# Mutating a helical minibinder against a Por secretion sorting domain protein

The target was a Por secretion system C-terminal sorting domain-containing protein from Chitinophagaceae, possibly a single domain of the full protein.

Target sequence: MHPGNIQLTLLNDGLDLLEVAVSKPGDLILKVLDVQGRIAKTIIEKVELGAQQLYLNMTDLNTGNYVLNAFIGGTFIQAIRFIKP

Starting binder, 71 residues: SELEEIEEELRERIKEIFRILLRLEDRLIRIFRRLGVPPKRQKEIIDRLEQIFGRAFAELIEEIEEIEAAQ

The site lay across several target strands and a loop running from V35 to I39. It combined hydrophobic side chains (L33, V67, F71, F76) with polar and charged ones (K31, N65, N69, R81). The binder met it with two helices, the first contributing residues such as F18, L22 and E25, and the second E50, F57 and I61.

All structures and effects described here came from computation, with nothing measured experimentally. Each trial mutated the binder and was compared with the running best, initially the starting design.

Trial 1. G54L was predicted to impair binding severely. In the second helix, G54 had only grazed target N69, F76 and A79, and with leucine the binder could not be placed reliably. Glycine has no side chain, so it probably let the helix lie closer to the strands than leucine could.

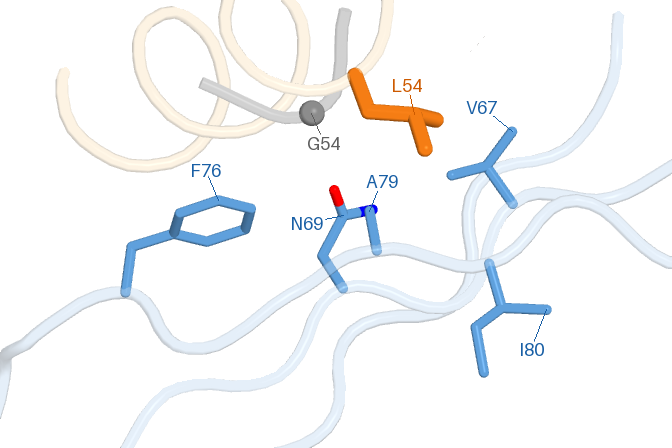
G54L beside target N69, F76 and A79, with the old side chain gray, the new one orange and target residues blue. In every panel, a dashed line is a polar contact in that particular model; the text follows the consensus of the predictions, so the two can differ.

Trial 2. R11S underperformed badly in silico. R11, in the first helix, had brushed target loop residues Q36, G37 and R38, while the serine variant had no dependable binding mode. Such light contacts did not explain so large a loss.

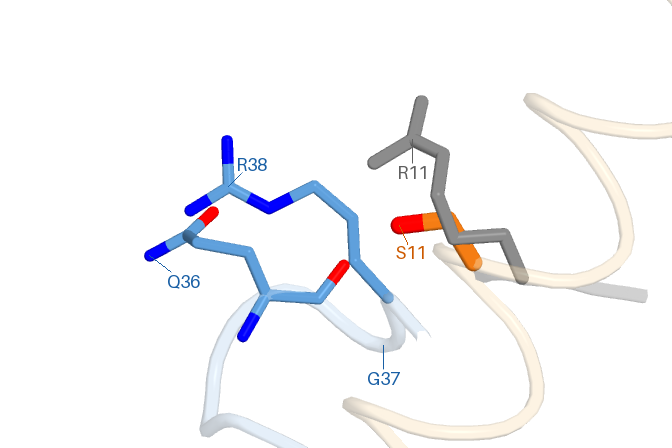
R11S laid onto the earlier design's pose, near target Q36, G37 and R38.

Trial 3. E50N + A58G was predicted to be very damaging. E50 had rested against target I80 and R81 and hydrogen-bonded to the R81 backbone, whereas the shorter asparagine hardly reached A79 and R81. Glycine at 58 gave up alanine's packing against target F71 and F76. Either loss could have been responsible.

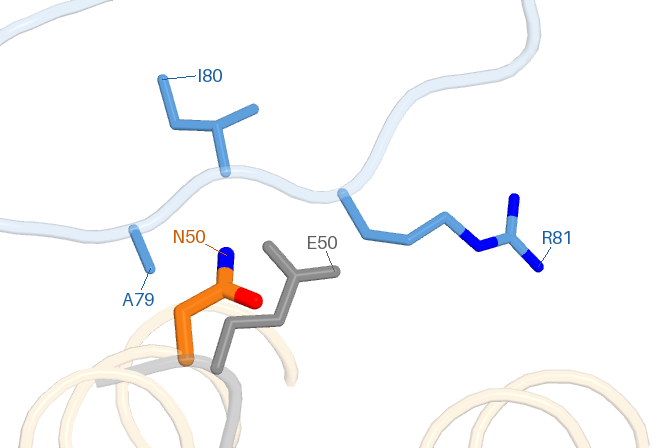
E50N beside target A79, I80 and R81.

Trial 4. Q51K + A56I was predicted to improve binding and became the running best. Q51 had hydrogen-bonded to the backbone of target I77, but lysine only skimmed H2, F76 and I77. Position 56 had no lasting target contact before or after. The contacts did not account for the gain, and neither mutation could be credited alone.

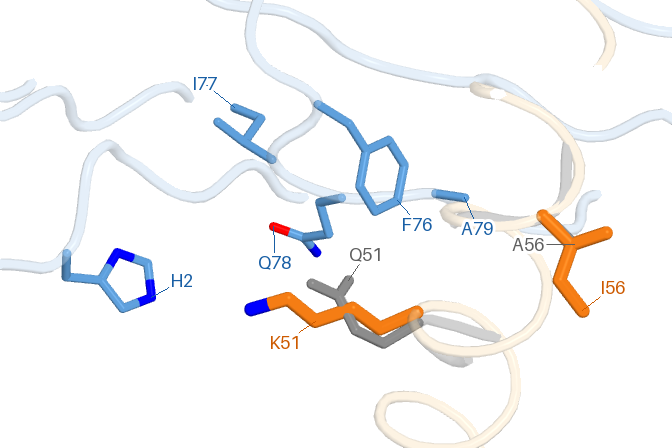
Q51K + A56I, with target H2, F76 and I77.

Trial 5. I14L + K51R + G54E fell far short of the running best in silico. I14 had leaned on target G37, and K51 and G54 had touched the target lightly, but the variant gave no trustworthy complex. Crowding at 54 was a plausible cause, as in trial 1, though it was not isolated here.

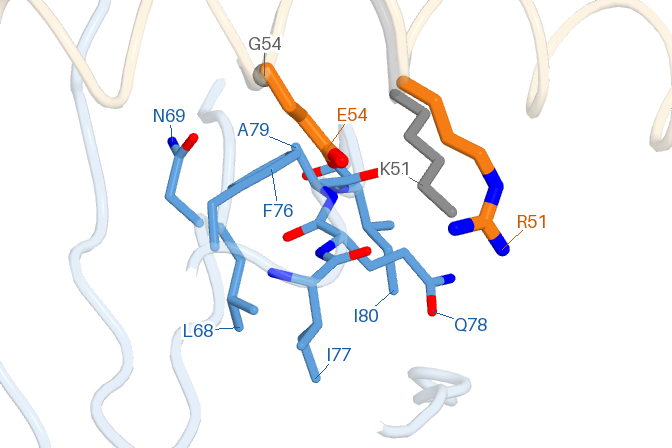
G54E + K51R laid onto the earlier design's pose, near target N69, F76, I77 and A79.

Trial 6. F18Q was predicted to impair binding greatly. From the first helix, F18 had nestled among target D34, V35, N65, Y66 and V67, bridging loop and strands. With glutamine, the binder's placement became uncertain. A flexible, polar amide was probably a poor substitute for the broad nonpolar ring.

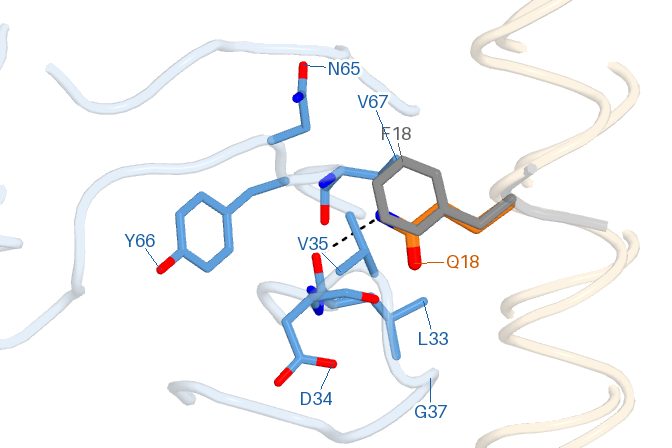
F18Q among target D34, V35, N65, Y66 and V67.

Trial 7. I14L + I61V + E65Q underperformed by a wide margin in silico. Leucine at 14 kept the contact with target G37. The smaller valine at 61 held on to target K31, L33 and I39 but lost N69. At 65, a salt bridge to target K31 gave way to a hydrogen bond and packing against K31 and I39. The lost reach, the lost charge or both may have mattered.

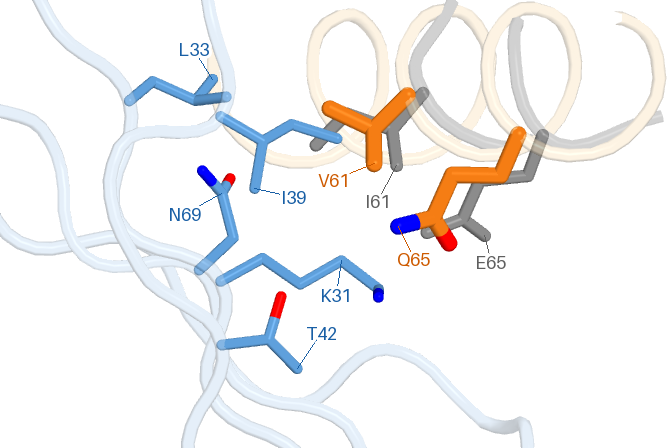
I61V + E65Q beside target K31, L33, I39 and N69.

Trial 8. K15A + E50Q + K51N was predicted to be advantageous, and all three were carried forward. A15 still touched target Q36, without lysine's hydrogen bond, and Q50 preserved glutamate's contacts. N51 packed against target Q78 and hydrogen-bonded to the A79 backbone, where lysine had made only glancing contacts. Elsewhere, binder L21 gained target R81 and the G54 backbone bonded to target N69, while I61 lost N69. A short amide at 51 may have suited the strand backbone, but no variant tested it alone.

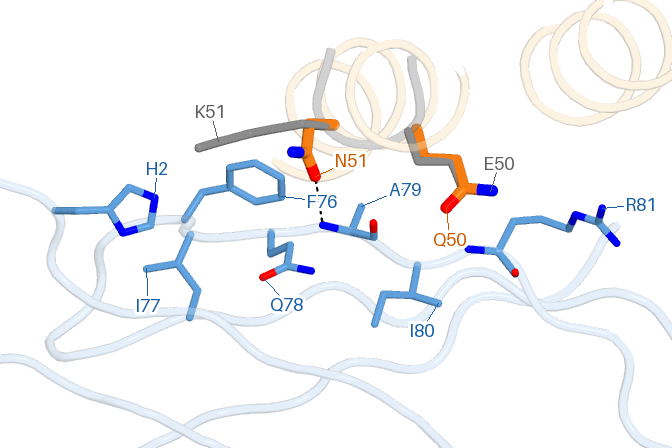
E50Q + K51N beside target Q78, A79, I80 and R81.

Trial 9. L21E + L22T + E65D was predicted to be highly damaging. Both leucines had lain against target R81, L22 also against N65, and E65 had paired with target K31. No reliable arrangement emerged afterwards. Replacing nonpolar packing with polar groups, or shortening the acid, could have been to blame.

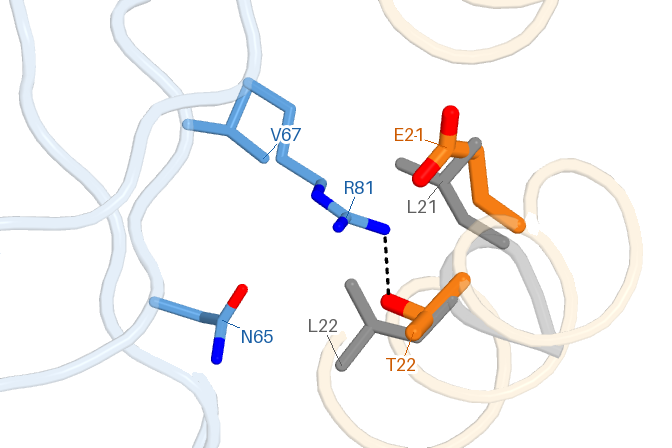
L22T + L21E near target N65, V67 and R81.

Trial 10. I14L + R55K was predicted to be tolerated, with no clear gain, so the running best stayed. Position 14 still met target L33 and G37, and position 55 still met target F76. Binder F18 picked up target L33, while the G54 backbone bond disappeared. Both swaps conserved side-chain character, and the result suggested that I14L had not been the main problem in trials 5 and 7.

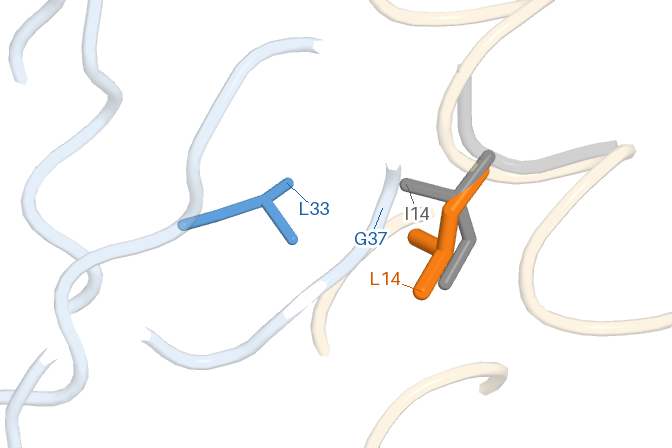
I14L beside target L33 and G37.

Trial 11. R11E + L21Q + I61L strongly underperformed in silico. The original residues had contacted target R38, R81 and L33, respectively, and the variant could not be positioned with confidence. Glutamate might have been expected to relieve the repulsion between binder R11 and target R38, but no benefit showed in this combination.

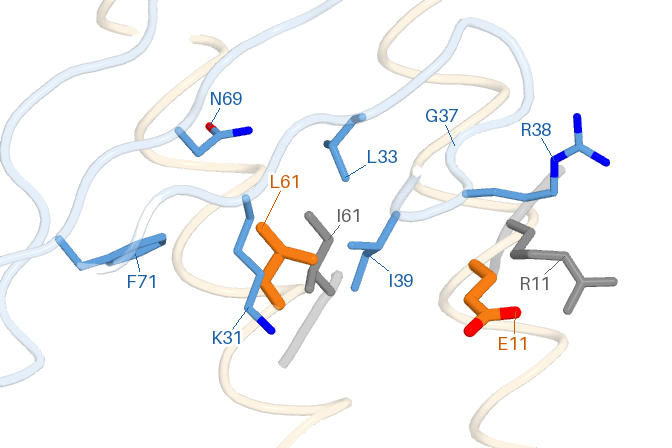
I61L + R11E, with target K31, L33, R38 and I39.

Trial 12. I29R performed about level with the running best in silico and was not kept. I29, in the first helix, had made no persistent target contact. Arginine brought a positive charge near target R81, and the G54 backbone bond to target N69 was lost. A flexible side chain at the rim could probably accommodate the repulsion.

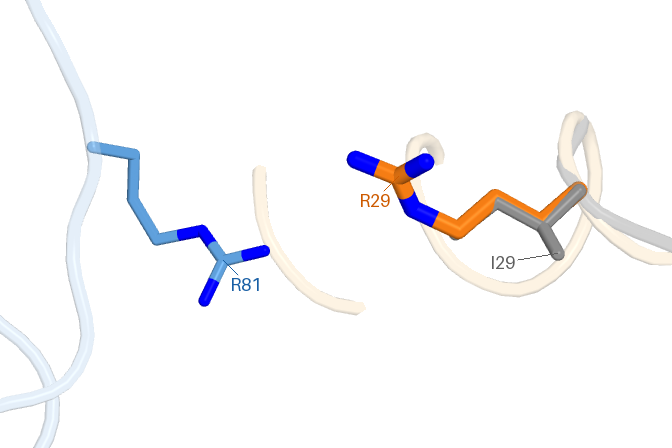
I29R near target R81.

Trial 13. R11W was predicted to impair binding sharply. Tryptophan removed the like-charge pairing with target R38 and spread over G37, R38 and I39, while binder L21 lost its contact with target R81. The bulky ring may have shifted the helix, though the contacts gave no clear explanation.

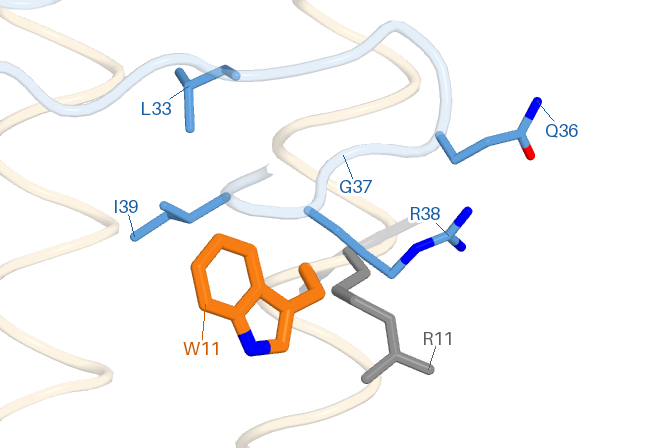
R11W beside target G37, R38 and I39.

Trial 14. R11W + R55V + A58Q was predicted to be severely damaging. These positions had touched target R38, F76 and F71, respectively, and no credible complex remained. R11W had been costly by itself, so any added harm from valine, a weak helix former, or from the larger residue at 58 could not be separated.

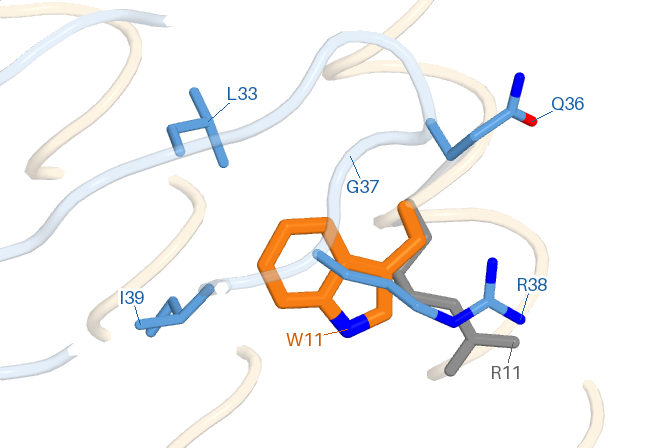
R11W laid onto the earlier design's pose, near target G37, R38 and I39.

Trial 15. I17T outperformed the running best in silico and replaced it. Neither residue at this first-helix position touched the target consistently. However, binder F18 gained target R81, I61 regained target K31 and N69, and the charge of R11 no longer sat near target R38, although the G54 backbone bond was lost. The benefit was presumably indirect, perhaps a small change in how the helices settled.

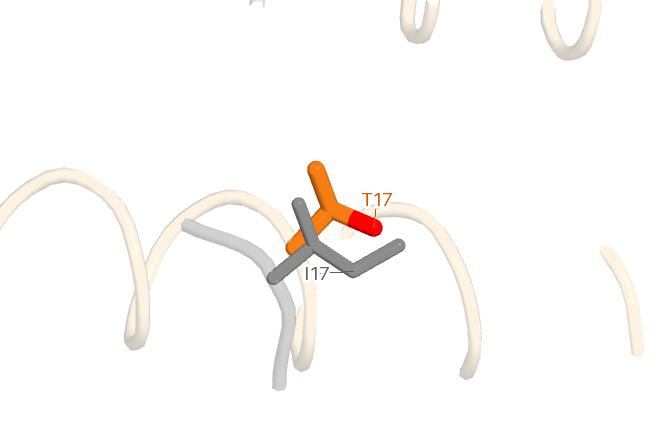
I17T, with no target residue close enough to be drawn.

Trial 16. Q50D was predicted to impair binding. Aspartate kept the packing and backbone hydrogen bond with target R81 but lost I80. Glutamate and glutamine had both reached I80, whereas asparagine in trial 3 had not, so length seemed to matter more than charge.

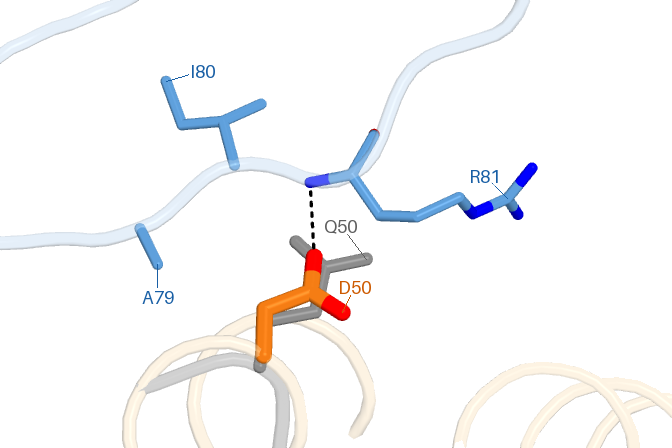
Q50D beside target A79, I80 and R81.

Trial 17. R11I + E25Q underperformed heavily in silico. Isoleucine retained target G37 and added R38. E25 had packed against target R81 and formed a salt bridge with it, but neutral glutamine scarcely touched it, and binder F18 lost R81 too. The broken charge pair was a likely contributor, though replacing R11 alone had already been costly.

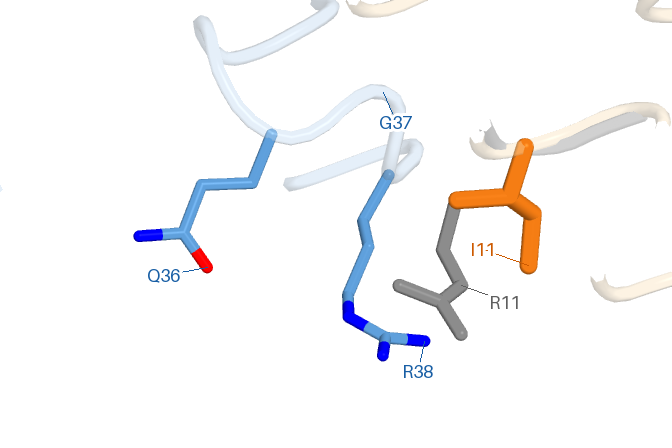
R11I beside target Q36, G37 and R38.

Trial 18. R11M + L22I + R55Q was predicted to be very damaging. All three positions kept their target partners: G37 for 11, N65 and R81 for 22, and F76 for 55. The contacts therefore left the drop unexplained, although it matched every other variant lacking R11.

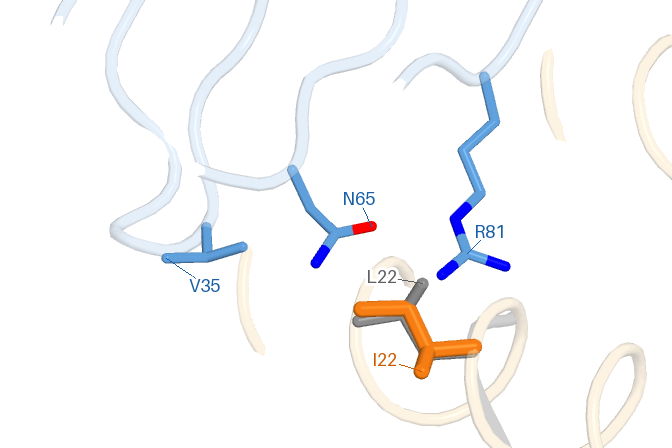
L22I near target V35, N65 and R81.

The overall best was the design from trial 15, which carried K15A + I17T + E50Q + Q51N + A56I relative to the start. It far outperformed the starting design in silico, and its interface was predicted with confidence.

Final sequence: SELEEIEEELRERIAETFRILLRLEDRLIRIFRRLGVPPKRQKEIIDRLQNIFGRIFAELIEEIEEIEAAQ

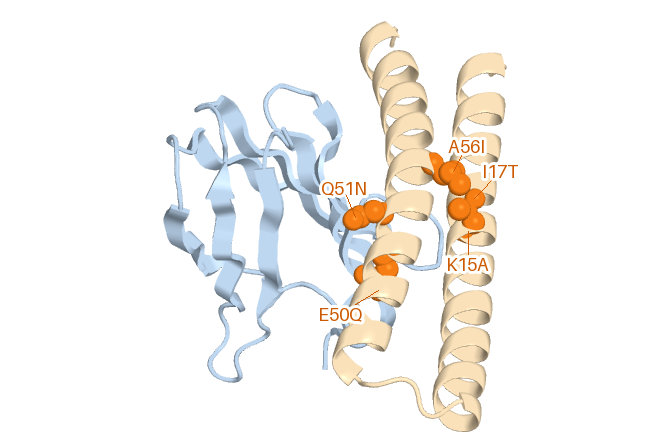
The whole final complex, with the target pale blue, the binder pale orange and side chains that differ from the start as orange spheres.

Against this target, the predictions favored a nonpolar center. An aromatic ring at binder position 18 lay over target V35 and N65 to V67, and a polar replacement failed there. Around it, L22 met target N65 and R81, F57 and I61 covered target L33, and the small A58 fitted against target F71 and F76, though none of these four was mutated alone. Glycine was favored at 54, probably for lack of room.

At the edges, the favored design placed glutamates at 25 and 65 opposite target R81 and K31. It also bonded to the target backbone through asparagine at 51 and a polar side chain at 50 long enough to reach target I80. Threonine was preferred to isoleucine at 17, away from direct contact, and conservative swaps at 14 and 55 were tolerated.

The predictions argued against adding bulk at 54, shortening 50 and, less directly, disturbing either salt bridge. They also favored keeping arginine at 11: its contacts looked minor, yet every variant without it fared far worse.